The target is a DUF4158 domain-containing protein from Gammaproteobacteria: MVVKNKLLTILSGAEQEALYGLPDFDDGQQLEYLSLSEAELSLATSRPGIDAQVYCILQISYFKVKHAFFRFAWTLDVESDVAFVLSRYFHSEVFEPEAITDHEHYTQRRQIAKLFGYRPWSKEFLHQLTQQAAQVARRDVTPGFVASELIVWLHEHKIIRPGYTTL

The starting design is a 63-residue minibinder with three helices: MTEKYRKELRELEEWIVSPELKKKFEEVSKAYEKSAKAEGRSPSEIAKALFGVAILLLIFFPS

A model of the two together, with the target as the first chain:
């Protein structure tokens, strides 16, 4: 808890939202990111039941934008995206979802990472990322800028970035 | 300027509680300072670089 509070102090609320916040799709972004490829849809429809399938479609789409995974609930934050997904892929089905289990959430993370060729963090990347952090900070030591540039580096190297709440 | 970043760096380092990561930070810092001084980089540039490394460790390994 104290550790998470210190990280939040280093980054402003706006910076935290931009870097780690759930995507807030407009209509064009819904059309672009919630329109899954055949491979993406095949992964999502492999999940057990409509709750897991809708969750997986959203998770794939959010990963394509933020290159990170989100533990989200069925709140107003995702309501518009859920409606889009139901209309596009689940025309007549009743949607009264229950919370997604941790097991299902982490199963989806592994499968989505594999689909996109992303690797989990490992010690072998620490040296390279450390050198990148040092180089970036020479241009601008603003914590938000440094964090943003390191996240771009992780994406370029297909390494799943951690969220500030994921340990 | 350099003193500001040194103070902030000390504060950030207090949050690196993993012995492995703390040792790694010290190793990287020492090697970087040696190379940077040989290249004629200023103390301010060195402090900025080490600040970036500390931010990296806080992002990935919060304690």
């Amino acid at each position: 808890m104290v550790v998470k509070n210190k990280l939040l102090t280093i980054l402003s609320g706006a910076e935290q939202e931009a870097l780690y916040g759930l995507p807030d799709f407009d209509d064009g972004q819904q059309l672009e990111y919630l329109s899954l490829s055949e491979a993406e849809l095949s992964l999502a429809t492999s999940r057990p039941g409509i709750d897991a399938q809708v969750y997986c479609i959203l998770q794939i789409s959010y990963f394509k934008v933020k290159h990170a995974f989100f533990r989200f609930a069925w709140t107003l934050d995702v309501e518009s995206d859920v409606a889009f997904v139901l209309s596009r892929y689940f025309h007549s089905e009743v949607f009264e979802p229950e919370a997604i289990t941790d097991h299902e959430h982490y199963t989806q993370r592994r499968q989505i990472a594999k689909l996109f060729g992303y690797r989990p963090w490992s010690k072998e990347f620490l040296h390279q990322l450390t050198q990148q952090a040092a180089q970036v900070a020479r241009r601008d030591v603003t914590p938000g800028f440094v964090a943003s540039e390191l996240i771009v580096w992780l994406h370029e190297h297909k390494i799943i970035r951690p969220g500030y709440t994921t340990l | 300027m350099t003193e500001k970043y040194r103070k902030e760096l000390r504060e950030l380092e207090e949050w690196i509680v993993s012995p492995e990561l703390k040792k790694k930070f010290e190793e990287v810092s020492k090697a970087y300072e040696k190379s940077a001084k040989a290249e004629g980089r200023s103390p301010s540039e060195i402090a900025k670089a080490l600040f970036g490394v500390a931010i990296l460790l806080l992002i990935f390994f919060p304690s």

The site on the target is mostly helical and hydrophobic. One stretch presents L126, L129, T130 and the small side chains of A133, A134 and A137, followed by the positively charged R138. A loop carrying V141 leads on to P143, V146, A147, L150 and I151, and N-terminal residues such as L7 and I10 add to the surface. All structures and binding effects here are computed predictions, and none is a laboratory measurement.

## Mutant 1: G52→I

The binder's G52 is in helix 3, with no assignable contacts because the starting design cannot be placed reliably on the target. G52→I yields a binder predicted to grip less firmly than the start. Its placement is also uncertain, so the structure offers no explanation. Glycine stays.

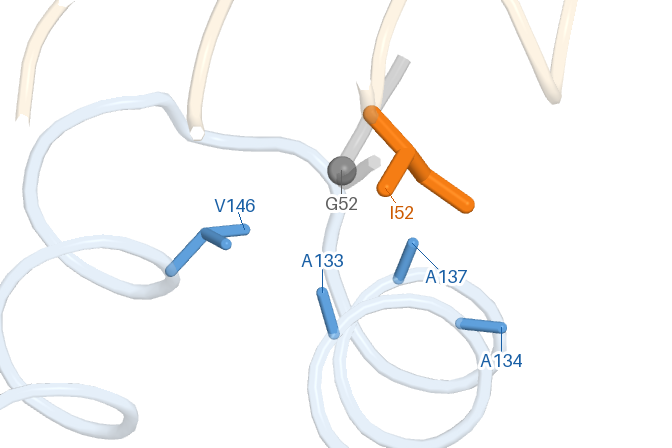
G52→I, with the old residue in gray, the new in orange and target A133, A134, A137 and V146 in blue. Dashes in these pictures mark polar contacts in a single prediction; some don't hold up in repeat predictions, and the text doesn't count them.

## Mutant 2: E11→F and L12→M

Both changes fall in the binder's helix 1, where the original contacts are likewise unknown. The computed verdict against the start is neutral. There is still no dependable binding mode to interpret, and neither change is kept.

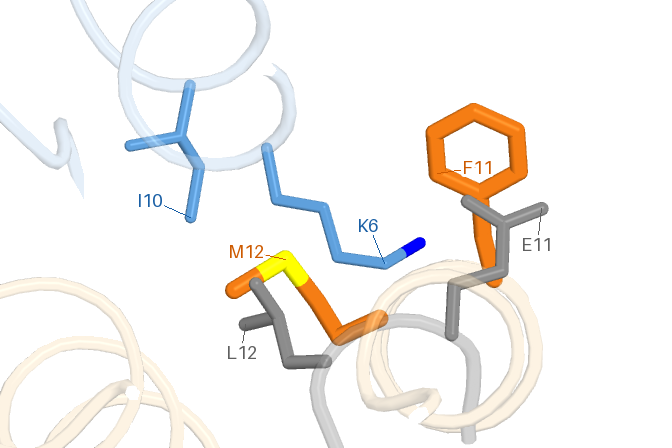
E11→F and L12→M, with target K6 and I10.

## Mutant 3: E8→R and A49→E

These changes reverse a charge in helix 1 and add one in helix 3, again at positions without known partners. In this model, the pair appears to leave the binder better at binding than the start.

The complex now has a credible arrangement. Binder E49 lies against target A134 and forms a salt bridge with R138, while binder R8 grazes target V141. Either change could be responsible, and both go forward in the best design so far.

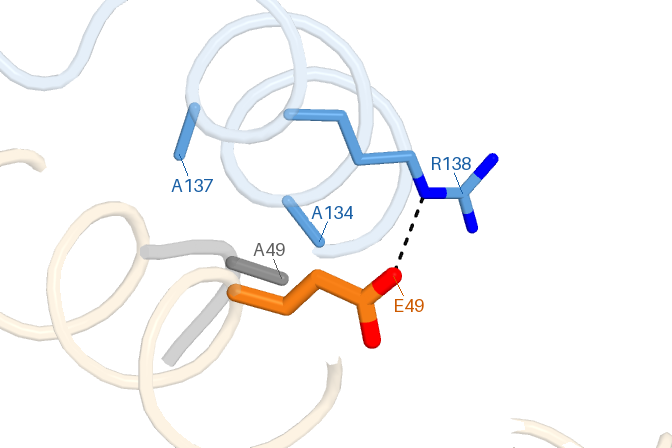
A49→E, with target A134, A137 and R138.

## Mutant 4: L57→A

L57, in the binder's helix 3, has no persistent contact with the target. L57→A gives a weaker predicted grip than the best design so far. Alanine finds no partner either, and binder K48 loses contact with target A137. The leucine, which stays, may support the binder's own fold.

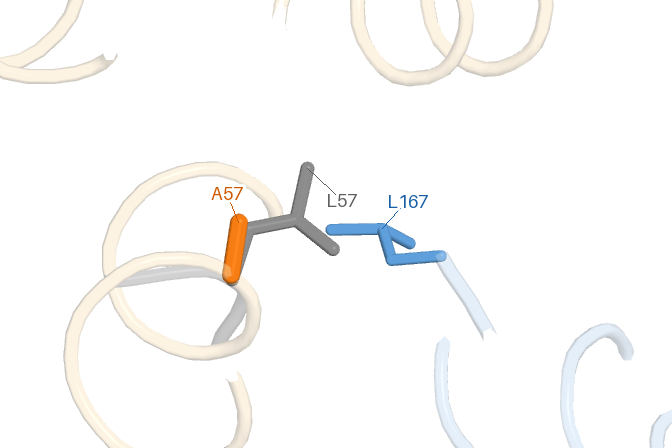
L57→A, with target L167.

## Mutant 5: V17→K

From a binder loop, V17 brushes target V3 and K6. The predicted verdict on V17→K is neutral. Lysine makes no lasting contact, which suggests that valine's light touches contribute little. The change is dropped.

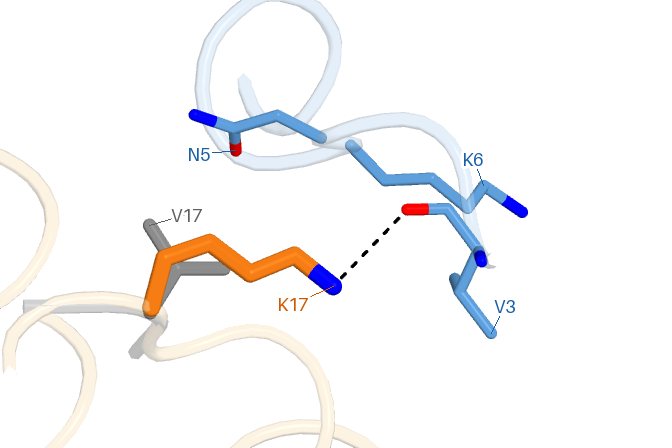
V17→K, with target V3, N5 and K6.

## Mutant 6: I55→R

I55, in helix 3, rests against target P143 and V146. In the model, I55→R leaves the binder far worse at binding, and it can no longer be placed with confidence. The likely cause is the cost of burying a charge against a nonpolar patch. Isoleucine stays.

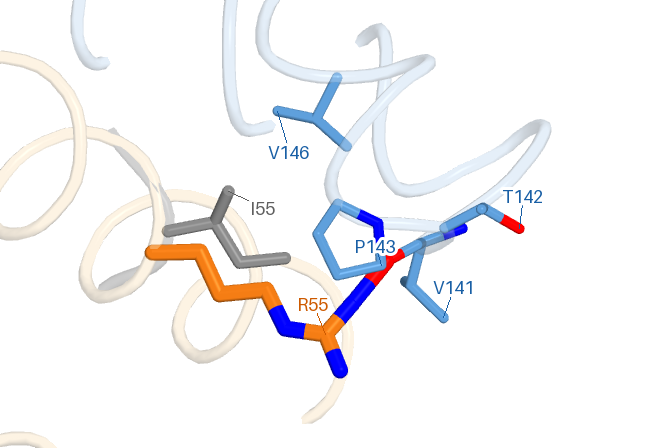
I55→R, with target V141, T142, P143 and V146.

## Mutant 7: R41→M

The binder's loop residue R41 lies against target R138, although both are positive. R41→M yields a binder expected to hold less firmly. Methionine only skims R138, and binder Y32 loses target Q131. Arginine's packing may be worth more than the repulsion costs, and it is retained.

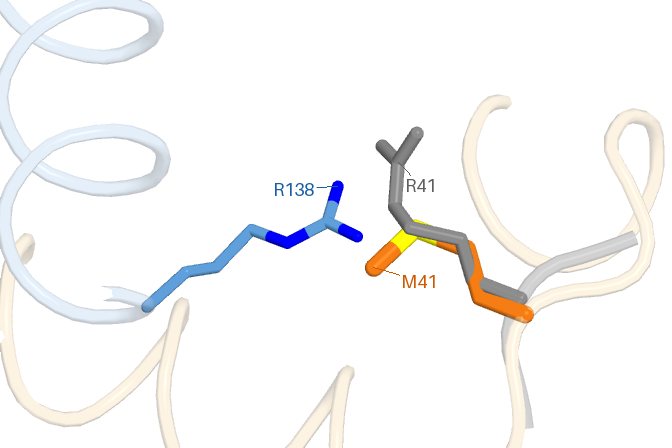
R41→M, with target R138.

## Mutant 8: R8→W and F60→N

R8 in helix 1 just reaches target V141, whereas F60 in helix 3 nestles among target L150, I151, L154 and P162. The computed verdict on the pair is a loss.

Tryptophan makes fuller contact with V141, but asparagine manages only glancing contact with target Y20 and P162. Losing phenylalanine's hydrophobic packing is a plausible cause, though the effects cannot be separated. Neither change is kept.

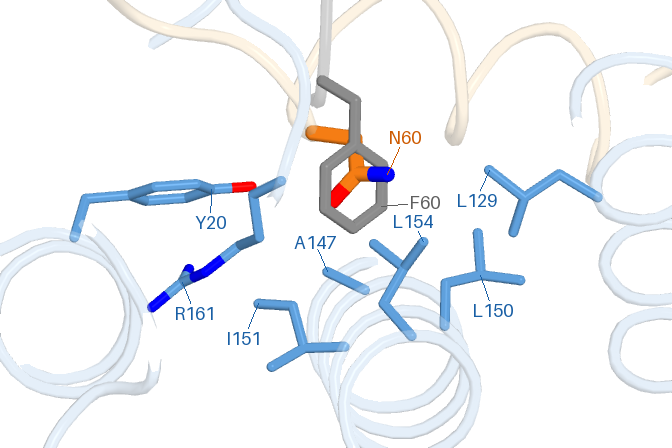
F60→N, with target residues including Y20, L150, I151 and L154.

## Mutant 9: E49→Q

E49, in helix 3, touches target A134 and pairs with the charge of R138. In this model, E49→Q appears to leave binding no better or worse. Glutamine still lies against both residues, and binder E45 takes up a salt bridge to R138, while binder K48 loses its contacts with target A137 and R138. A charge at 49 seems dispensable, though E49 remains.

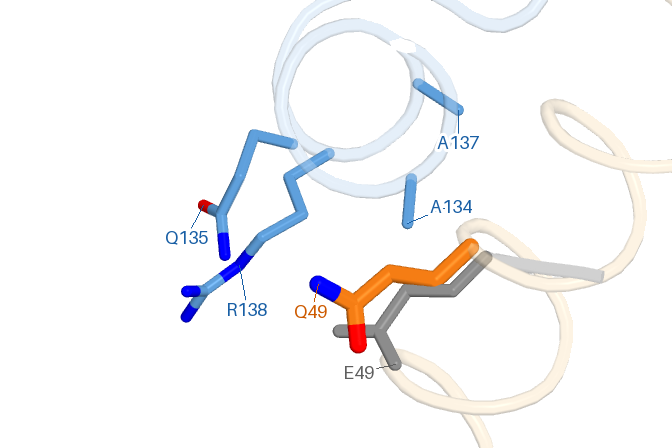
E49→Q, with target A134, Q135, A137 and R138.

## Mutant 10: K48→E

K48, in helix 3, runs along target A137, R138 and V141 and hydrogen-bonds to the R138 backbone. K48→E yields a binder predicted to grip about as firmly. Glutamate touches those residues only lightly, binder K24 loses target L126, and binder I59 loses target L11. The contacts do not explain why this costs so little. Lysine stays.

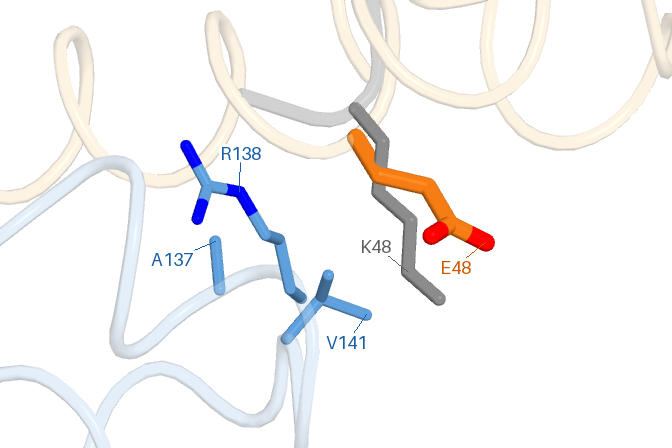
K48→E, with target A137, R138 and V141.

## Mutant 11: F51→I

F51, in helix 3, sits against target V141. The computed verdict on F51→I is a large gain, and this becomes the best design so far.

Isoleucine meets the same valine, while binder Y32 loses target Q131 and binder K48 loses target A137, so the contacts alone do not account for the improvement. Perhaps a compact aliphatic side chain fits beside the target's loop more comfortably than an aromatic ring.

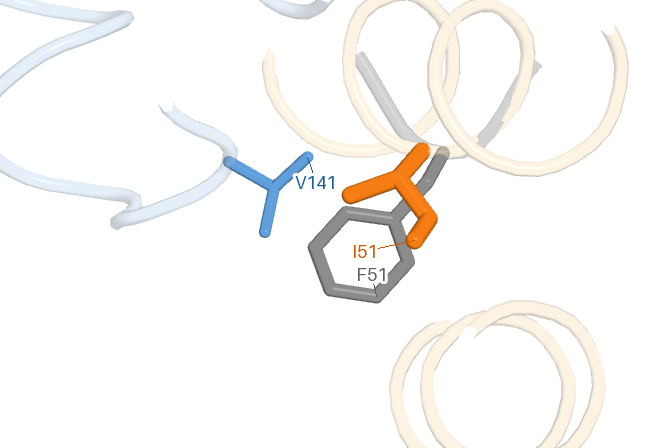
F51→I, with target V141.

## Mutant 12: E49→A

With I51 in place, binder E49 still contacts target A134 and bridges to R138. Restoring the starting alanine appears, in the model, to leave binding about the same.

Alanine keeps only A134, binder Y5 gains target V141, and binder F60 loses target L154. As with glutamine, the salt bridge from 49 looks unnecessary. That hints at a role for E8→R in mutant 3, although the background has since changed. E49 is carried on.

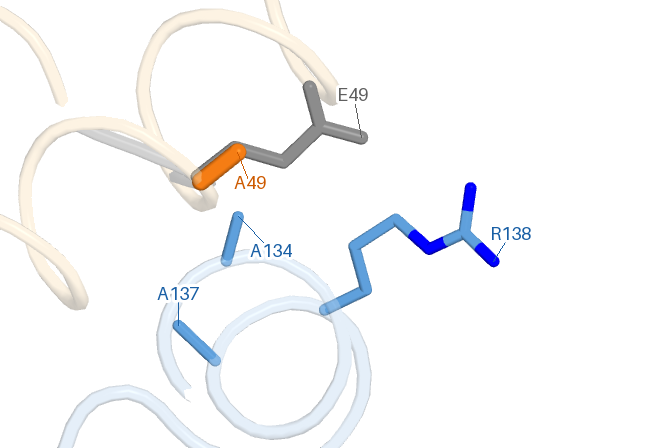
E49→A, with target A134, A137 and R138.

## Mutant 13: W15→Q

W15, in helix 1, leans on target T9 and I10. W15→Q gives a predicted grip about equal to that of the best design so far. Glutamine merely brushes target K6, T9 and I10, so the large ring probably adds little here. The change is not adopted.

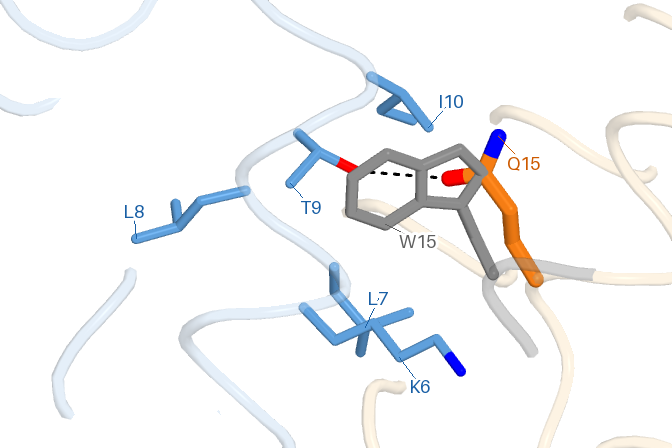
W15→Q, with target residues K6 through I10.

## Mutant 14: V53→W

V53, in helix 3, contacts target T130. The predicted verdict on V53→W is a loss. Tryptophan still meets T130 and binder Y5 gains target V141, but binder Y32 and F61 lose target A134 and L167, respectively. The added bulk may shift the binder against the target's helix. Valine stays.

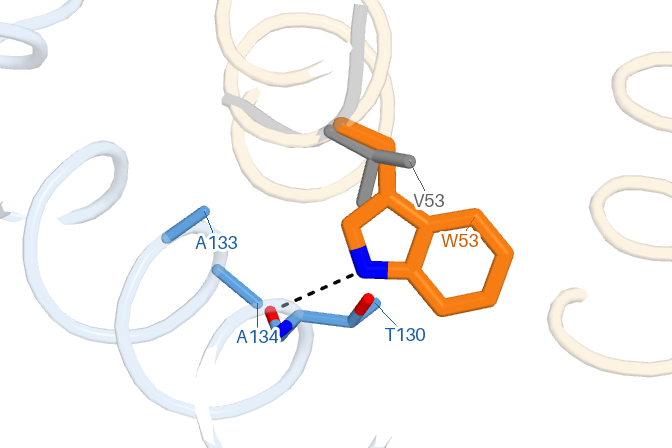
V53→W, with target T130, A133 and A134.

## Mutant 15: I55→F

Here a ring replaces the helix 3 isoleucine that covers target P143 and V146. In this model, I55→F appears to make binding neither better nor worse.

Phenylalanine keeps both partners and adds target I10 and T142. Binder Y32 gains target Q131, binder I59 gains target P143, and binder F60 trades target L154 for A147. Taken with the arginine result, this suggests that nonpolar character matters more here than extra contact. I55 remains.

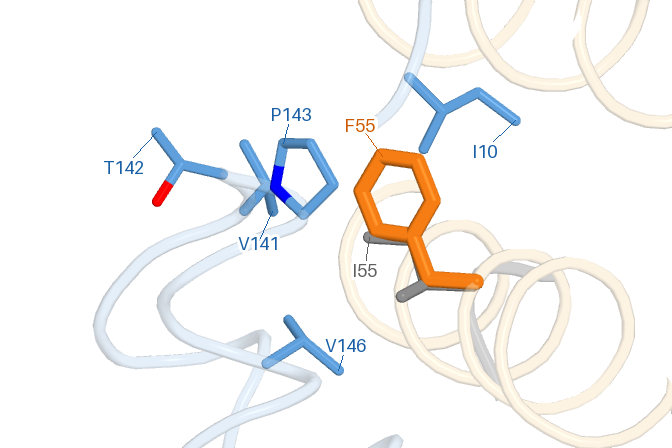
I55→F, with target I10, V141, T142, P143 and V146.

## Mutant 16: Y32→I

Y32, in helix 2, presses on target A134. Y32→I yields a binder predicted to grip more firmly than the best design so far, and it is kept.

Isoleucine scarcely reaches A134, binder Y5 gains target V141, and binder K48 loses its hydrogen bond to the target's R138 backbone. The smaller residue may let the helices settle better, but the contacts give no clear explanation.

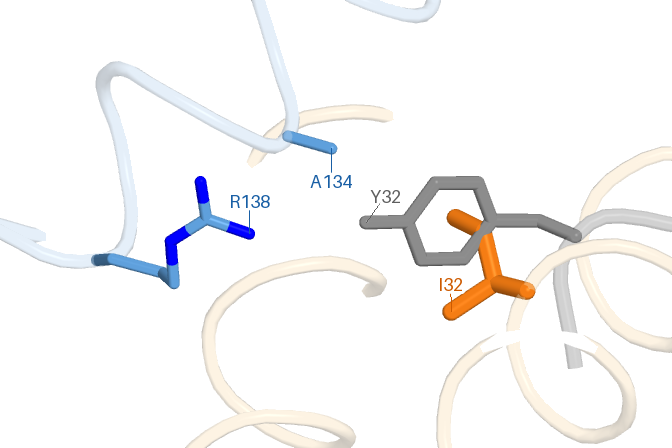
Y32→I, with target A134 and R138.

## The final design and what the target wants

The best design overall is mutant 16, which carries E8→R, Y32→I, A49→E and F51→I: MTEKYRKRLRELEEWIVSPELKKKFEEVSKAIEKSAKAEGRSPSEIAKELIGVAILLLIFFPS

It is predicted to bind far better than the start, with a confidently modelled interface.

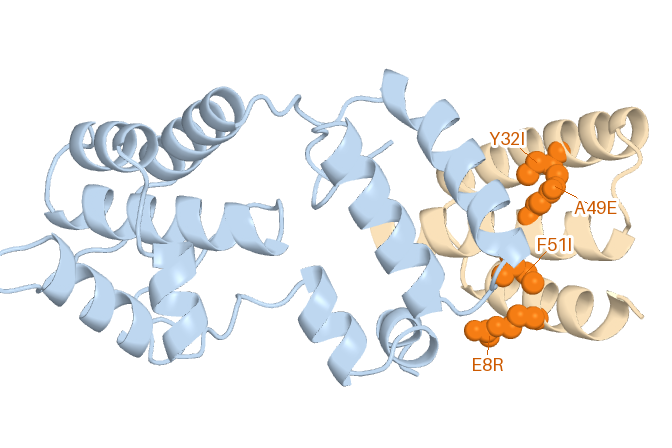
The final complex, with the target in pale blue, the binder in pale orange and side chains that differ from the start as orange spheres.

The predictions favor a hydrophobic face on the binder's helix 3. I51 meets target V141, I55 covers target P143 and V146, V53 meets target T130, and F60 sits among target A147, L150, I151 and P162. Binder L56, L58, I59 and the adjoining F61 extend this face, although no mutant tests them.

Fit seems to count for more than bulk. The modelled preferences are for isoleucine over the aromatic residue at binder positions 51 and 32, valine over tryptophan at 53 and, in the starting background, glycine over isoleucine at 52. Position 55 accepts isoleucine or phenylalanine, and 60 probably wants a large nonpolar side chain. Positions 15, 17, 48 and 49 tolerate the substitutions tried, even those that remove a salt bridge or hydrogen bond to target R138.

Above all, the predictions argue against a charged residue such as arginine at binder position 55. They also favor keeping the binder's L57 and R41, even though one lacks a regular target partner and the other sits beside a like charge.